# Reshaping a minibinder on a VapC family toxin

The surface covered by this binder was a largely helical face of a VapC family toxin, from a type II toxin-antitoxin system. It mixed hydrophobic side chains with many charged ones, and took in a little strand and some loops. All structures and outcomes here were computed, so experiments might tell a different story.

Target sequence: MFISVKNREEDCNYCEKILDSIDDRKLEGIISTIVVAEVLVGFYQNKEVQEGEKFMMHVLQKYKVIPVGIEISNKAAKLRSESNIKLPDAIVAVTAFDADFLITKDDDIKRKIKSAIMPKEFVVKHLQ

Starting binder, with 63 residues and three helices: MRYEDLTPEQRRLWRLLHWYALYRLSGGSYEDSARAIEEARREIAERYGEAILERLREWARSP

Here is the predicted structure of the unmutated complex.
Amino acid sequence: MFISVKNREEDCNYCEKILDSIDDRKLEGIISTIVVAEVLVGFYQNKEVQEGEKFMMHVLQKYKVIPVGIEISNKAAKLRSESNIKLPDAIVAVTAFDADFLITKDDDIKRKIKSAIMPKEFVVKHLQ
Amino acid sequence: MRYEDLTPEQRRLWRLLHWYALYRLSGGSYEDSARAIEEARREIAERYGEAILERLREWARSP
Repeated sequence: MFISVKNREEDCNYCEKILDSIDDRKLEGIISTIVVAEVLVGFYQNKEVQEGEKFMMHVLQKYKVIPVGIEISNKAAKLRSESNIKLPDAIVAVTAFDADFLITKDDDIKRKIKSAIMPKEFVVKHLQ
Repeated sequence: MRYEDLTPEQRRLWRLLHWYALYRLSGGSYEDSARAIEEARREIAERYGEAILERLREWARSP
């Protein structure tokens, strides 16, 4: 993955503005349960059960949580079958179809998903 | 102690931990998840200080 040491300086500021806006309810944050699972794996691998529980509570409090239902599964399978997108990424992308933007730093996703936008561009164009 | 009882700075750092972990997990494997969280913590400690991170971790581990 392409996260680097330099991300902490510039990308951190833009990510902070986006997260502040979600925490303040100025943006509606949308998160797939597949993303929740991916983060929880890390907490459980580190034996950090209570940290994972606090993360789940935070997500439920601050985000619109979208489960991976049959309609999303079907659309993700079609997207995966037509492209090189890995299935978890396809699920995230399909979940975002009804959202205004998909925030990502992944160049492959940005090229393949029309609504995809990097954090800096989103902040500059839409959050001022 | 609840999320809302954290200082604004602590709340921001909690949210950044998740964001950095998600960046590390994009296209990642099962083995990358725990490392992504630890690398995110290291980046937060370098930017904001070890003491602030340690207090946040104490809160996160509490019941």

The binder's first helix lay against target residues including Cys15, Leu19, Val39 and Phe55. Its second reached the target's Phe43 and Glu48, and its third ended beside the target's Glu51 and Lys54. Each mutant was made from the running best and compared with it. All changes were in the binder.

## 1. Y30M, R41L, R61T

Combining Y30M, R41L and R61T gave a large predicted loss. Binder Arg41 had formed a salt bridge with target Glu48, which leucine cannot make, and binder Arg61 had rested against target Glu51. Binder Tyr30 had no lasting contact. The mutant could not be placed reliably, so its new contacts were unknown.

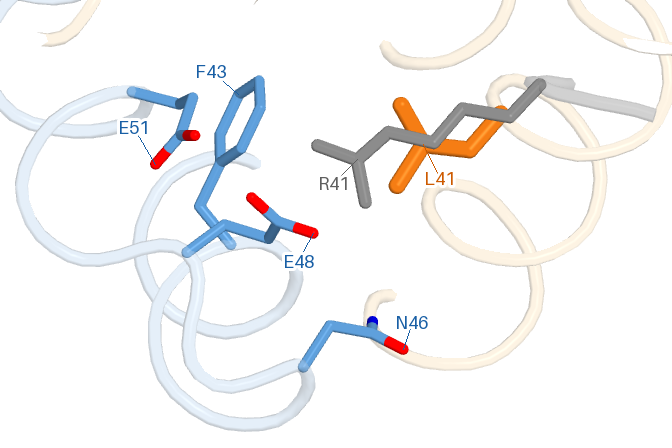
R41L beside target Phe43, Asn46, Glu48 and Glu51, with the old side chain gray, the new one orange and the target's residues blue. Dashes in these pictures mark polar contacts in a single prediction; some don't hold up in repeat predictions, and the text doesn't count them.

## 2. E46S, R47Q, Y48S

The mutant with E46S, R47Q and Y48S ranked far worse. In the binder's second helix, Arg47 had touched target Cys12 and Tyr48 had hydrogen-bonded to target Glu16, while Glu46 had no regular partner. No dependable complex emerged, perhaps because the shorter replacements could not span those gaps.

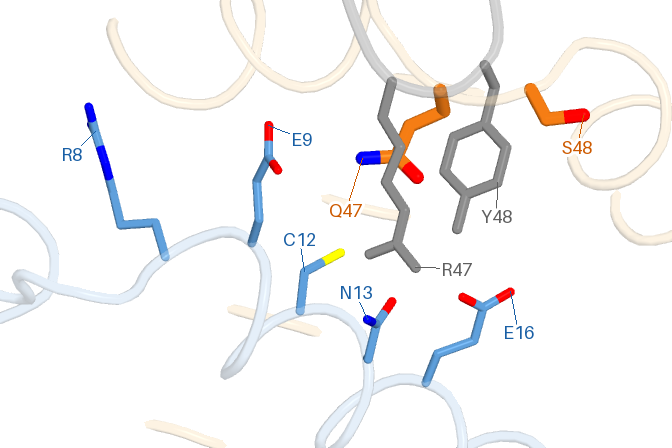
R47Q and Y48S near target Cys12, Asn13 and Glu16.

## 3. R24G, R41F

With R24G and R41F, predicted affinity was much lower. The binding mode became uncertain. Phenylalanine could not keep the salt bridge to target Glu48, and although binder Arg24 had no steady contact, a flexible glycine there may have loosened the first helix.

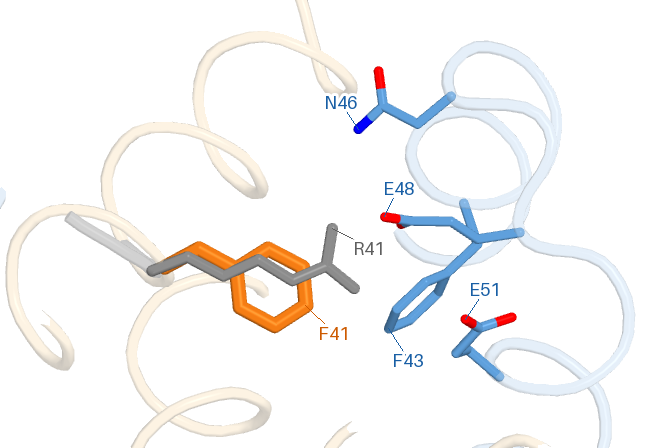
R41F with target Phe43, Asn46, Glu48 and Glu51.

## 4. R24Y, G27S

The pair R24Y and G27S ranked better and became the running best. Binder Tyr24 only brushed target Arg8, and Ser27 lost the glycine's faint touch on target Asp89. Elsewhere, binder Glu43 gained a salt bridge with target Arg8. Removing a positive charge near that arginine may have helped, though neither change was tested alone.

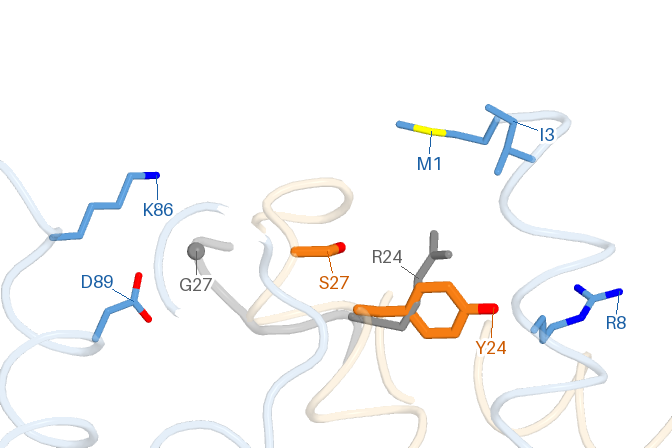
R24Y and G27S among target residues including Arg8, Lys86 and Asp89.

## 5. W19F, E31R, E39D

Together, W19F, E31R and E39D were predicted to weaken binding greatly. In the first helix, Trp19 had covered target Cys15, Leu19 and Pro119, and the smaller phenylalanine no longer reached the proline. Binder Arg61 also left target Glu51, while Ser62 gained a hydrogen bond to target Lys54. Binder positions 31 and 39 had no stable contacts before or after.

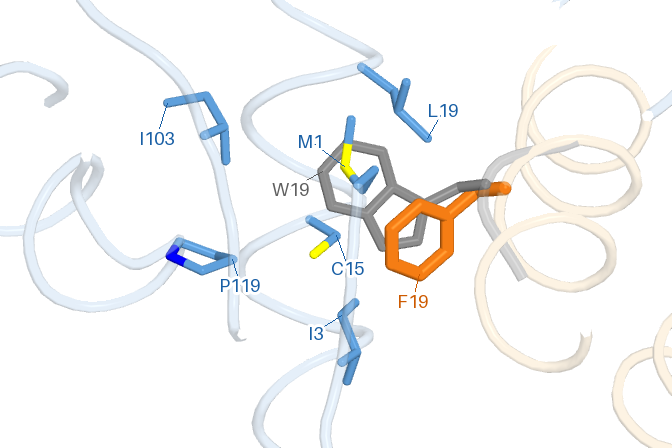
W19F beside target Cys15, Leu19, Ile103 and Pro119.

## 6. E4A, Y23K, L25Y

The predicted effect of E4A, Y23K and L25Y was strongly negative. Binder Tyr23 had leaned on target Lys105 and Leu25 on target Glu38, while Glu4 only grazed the target. The model found no trustworthy arrangement. A lysine facing Lys105 may have been repelled, or the bulkier Tyr25 may have been crowded.

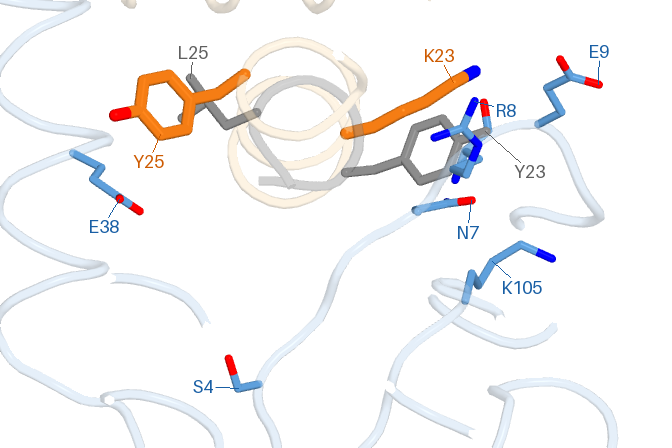
Y23K and L25Y with target residues including Arg8, Glu38 and Lys105.

## 7. R41K, A60F, R61H

A large predicted loss followed R41K, A60F and R61H. Binder Ala60 had made backbone hydrogen bonds with target Glu51 and Lys54, and Arg61 had lain against that same Glu51, so a phenylalanine may have been too big for this close approach. Lysine kept the charge that paired with target Glu48, but without a reliable structure the bridge's fate was unknown.

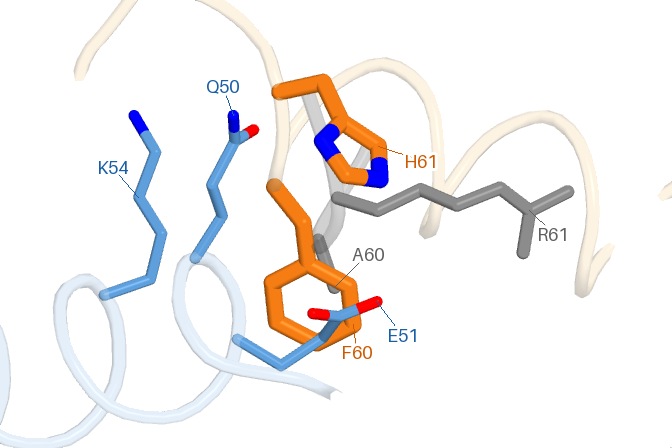
A60F and R61H near target Gln50, Glu51 and Lys54.

## 8. W19F, E31R

With just W19F and E31R, the design ranked worse. Binder Phe19 again lost target Pro119, this time touching target Lys105, and binder Arg61 gained a salt bridge with target Glu51. Binder Arg31 stayed clear, making the smaller ring a plausible cause. Mutant 5 differed only by E39D and fared worse still, so shortening that glutamate apparently carried its own cost, which its contacts did not explain.

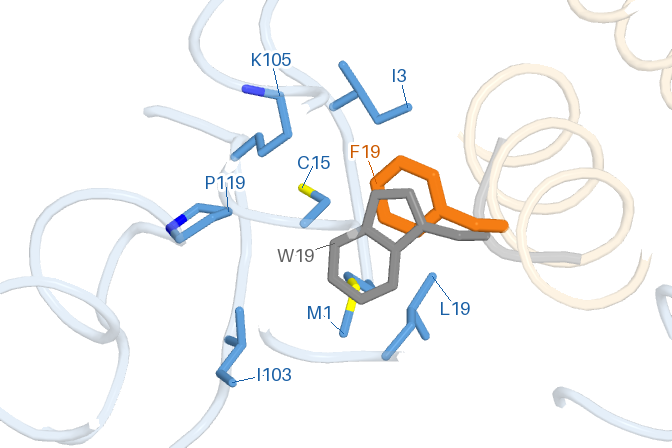
W19F with target Cys15, Leu19, Lys105 and Pro119.

## 9. A34H, I37V, W59D

Predicted affinity was far lower with A34H, I37V and W59D. Binder Ala34 had sat close to target Gln45, Ile37 had covered target Gly42 and Phe43, and Trp59 had flanked target Lys54. The mutant had no well-defined placement. Crowding at binder position 34 and lost hydrophobic surface at the other positions were all possible causes.

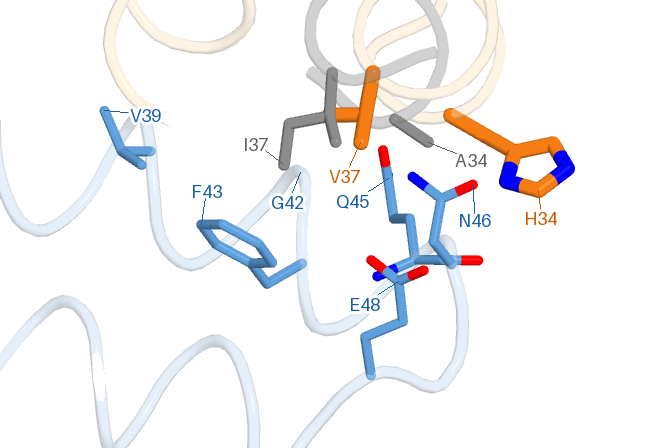
I37V and A34H beside target Gly42, Phe43 and Gln45.

## 10. L16A, R61K, P63G

The set L16A, R61K and P63G ranked much worse. Binder Leu16 had pressed against target Glu16, Arg61 had met target Glu51, and Pro63 had skimmed target Gln50 and Lys54. The complex could not be modelled with confidence. A gap under the first helix or a floppier tail might have been responsible.

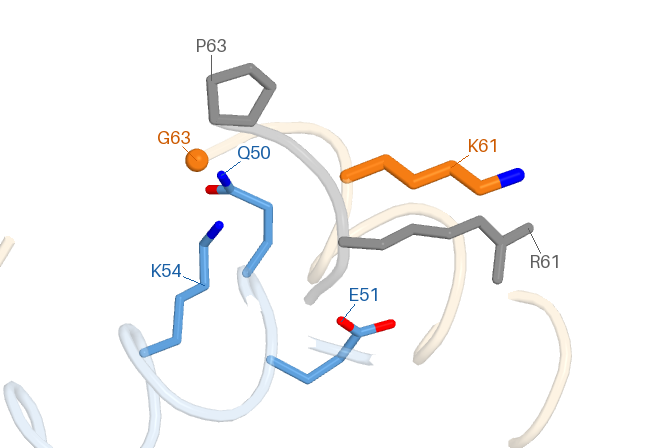
R61K and P63G near target Gln50, Glu51 and Lys54, with the mutant laid onto the earlier design's pose.

## 11. H18I, Y20L, W59F

Introducing H18I, Y20L and W59F gave a large predicted gain and a new running best. Binder Ile18 kept the histidine's contact with target Phe55 and added target His58. Binder Leu20 met target Cys15, where the tyrosine had met Cys12, and Phe59 preserved the hold on target Lys54.

The whole binder shifted. Its Leu16 reached target Leu19, its Trp19 reached target Ile18, and its Arg12 formed a salt bridge with target Glu16, while its Tyr3 let go of target Asp23 and His58. Aliphatic side chains may have seated the first helix better on this hydrophobic patch, but the credit belonged to the set.

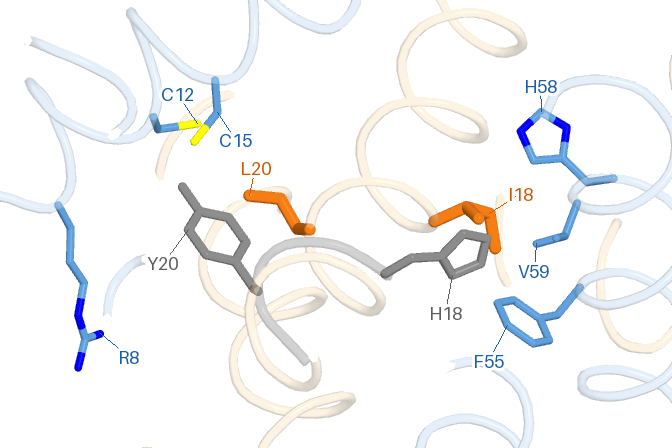
H18I and Y20L with target Cys12, Cys15, Phe55 and His58.

## 12. I37L, R41F, S62E

The combination of I37L, R41F and S62E was predicted to weaken binding substantially. Binder Phe41 found target Phe43 but gave up the salt bridge with target Glu48. Binder Leu37 lost target Val39, and Glu62 kept only a backbone hydrogen bond to target Lys54. The new aromatic contact apparently could not offset these losses.

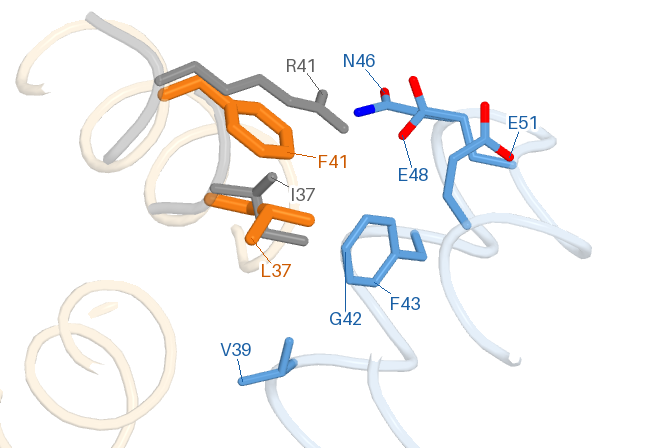
I37L and R41F beside target Val39, Gly42, Phe43 and Glu48.

## 13. L20F, S62A

For L20F with S62A, the predicted effect was negative. Binder Phe20 touched target Cys12 as well as Cys15, but Ala62 lacked the hydroxyl that had bonded to target Lys54, and a backbone bond to target Gln50 went too. Contacts also rearranged around the end of the first helix. Either the lost bonds or the larger ring could have mattered.

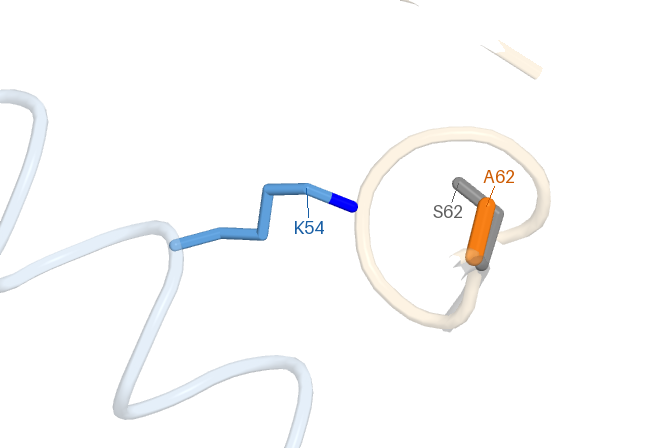
S62A next to target Lys54.

## 14. L22R, A60H

The mutant carrying L22R and A60H ranked far worse. Binder Leu22 had nestled among target Ile31, Phe55 and Tyr63, and Ala60 had sat against target Glu51. No convincing complex was found. Burying a charge in that hydrophobic pocket was a likely problem, although the histidine may have contributed.

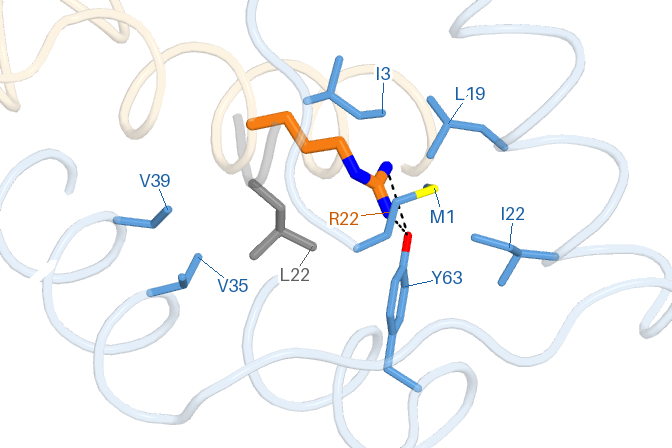
L22R amid target residues including Leu19, Val35, Val39 and Tyr63.

## 15. W14Y, A21L, F59Y

Predicted affinity was higher with W14Y, A21L and F59Y, and this mutant became the running best. Binder Ala21 had reached only target Val39, whereas leucine extended to Phe43 and Phe55. Binder Tyr59 stayed on target Lys54 and added a hydrogen bond to target His58, and binder Tyr14 met that histidine, where the tryptophan had met Lys54. Binder Arg15 and Ile18 lost the histidine as Tyr3 regained it. Fuller hydrophobic packing and the new hydrogen bond may both have helped.

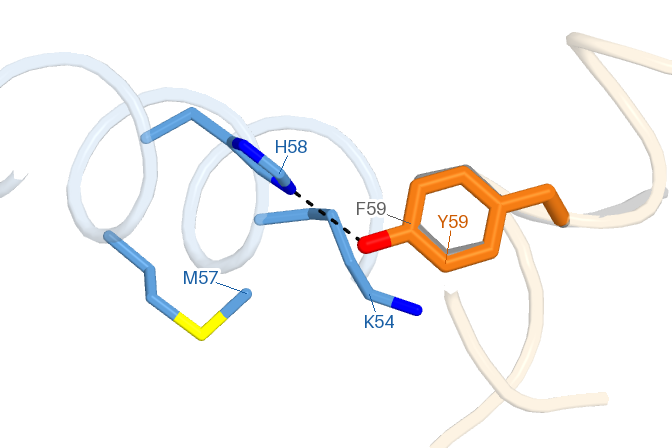
F59Y with target Lys54, Met57 and His58.

## 16. L21K, E39F, R47L

A large predicted loss came with L21K, E39F and R47L. Binder Lys21 retained only target Phe43 from the leucine's hydrophobic neighbours. Binder Phe39 dropped a salt bridge that the glutamate had by now formed with target Arg8. Binder Leu47 merely grazed target Glu9, whereas the arginine had engaged Cys12, Asn13 and Glu16. The binder moved, probably because both packing and charge pairing had suffered.

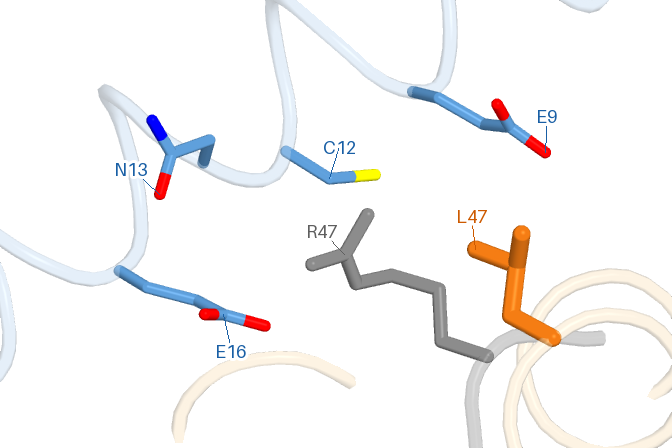
R47L near target Glu9, Cys12, Asn13 and Glu16.

## 17. L22F, R42F

The pair L22F and R42F ranked worse. Binder Phe22 kept the leucine's contacts and added target Val35, Val36 and Val39, while binder position 42 had no persistent contact either way. The contacts did not explain the loss. The ring may have overfilled the pocket, or an exposed Phe42 may have been unfavorable.

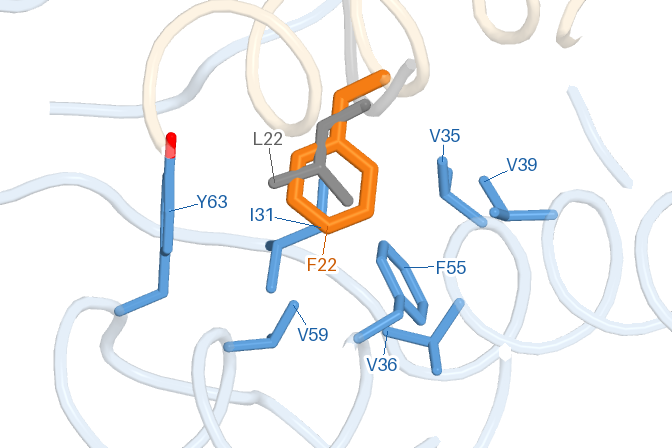
L22F among target Ile31, Val35, Val39, Phe55, Val59 and Tyr63.

## 18. L16Q, R42F

With L16Q and R42F, the predicted effect was strongly negative. Binder Leu16 had lain across target Glu16 and Leu19, and the mutant's position on the target was unresolved. R42F had accompanied a milder loss in mutant 17, which hinted that polar glutamine was a poor partner for the target's leucine.

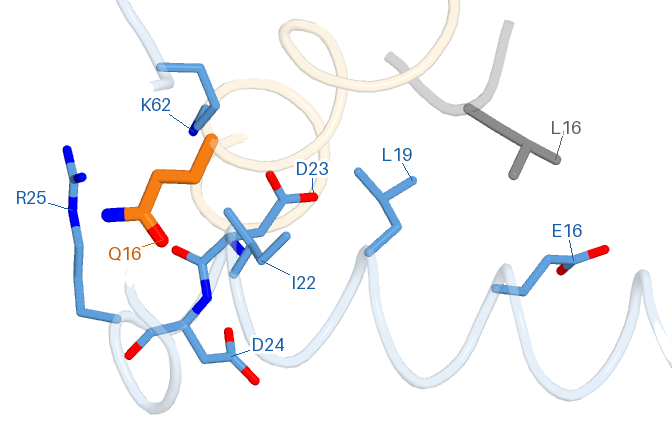
L16Q near target Glu16, Leu19 and Asp23, with the mutant laid onto the earlier design's pose.

## 19. W19M, A60N, R61L

Making W19M, A60N and R61L lowered predicted affinity sharply. Binder Met19 kept target Cys15 and Leu19 but lost Ile18 and Ile103, and nearby binder Leu21, Leu22 and Tyr23 each lost hydrophobic contact. Binder Asn60 stayed on target Glu51, while Leu61 moved to target Gln50. As with phenylalanine, a smaller residue seemed unable to replace the broad tryptophan ring.

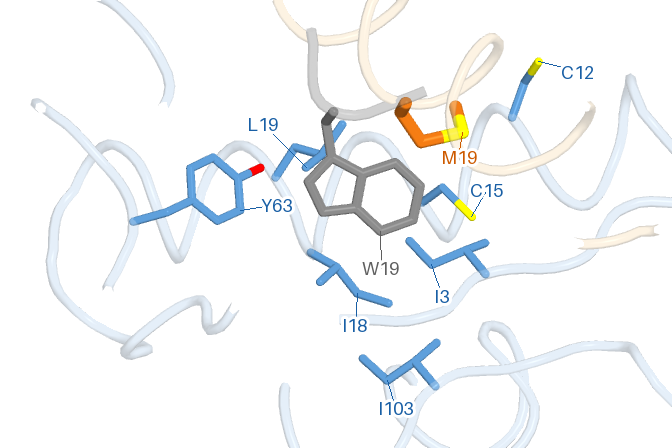
W19M with target Cys15, Ile18, Leu19 and Ile103.

## The resulting design

Mutant 15 was the best overall and ranked far better than the start, with a confidently predicted interface. It carried W14Y, H18I, Y20L, A21L, R24Y, G27S and W59Y.

Final sequence: MRYEDLTPEQRRLYRLLIWLLLYYLSSGSYEDSARAIEEARREIAERYGEAILERLREYARSP

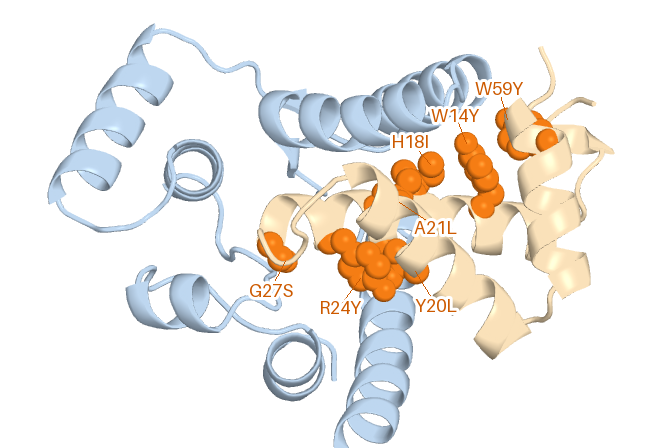
The whole final complex, with the target pale blue, the binder pale orange and side chains that differ from the start shown as orange spheres.

## What this target wants

The predictions favored a hydrophobic first helix, though changes always came in groups, so preferences at single positions remained inferences. Binder Ile18, Leu21 and Leu22 suited the patch around target Phe55. Binder Trp19 spanned target Cys15, Ile18, Leu19 and Ile103, flanked by binder Leu16 on target Leu19 and binder Tyr23 on target Lys105. Binder Ile37 covered target Gly42 and Phe43.

Around that core, the predictions favored complementary charges and hydrogen bonds. Binder Arg41 paired with target Glu48, Arg47 with target Glu16, and Glu39 and Glu43 with target Arg8. Near the binder's tail, they favored Tyr59, a small Ala60, Arg61 and Ser62 against target Glu51, Lys54 and His58.

The changes to avoid, on these predictions, were shrinking binder Trp19, placing polar or charged groups at binder positions 16, 21 or 22, enlarging binder Ala60, and trading salt bridges at the rim for hydrophobic side chains.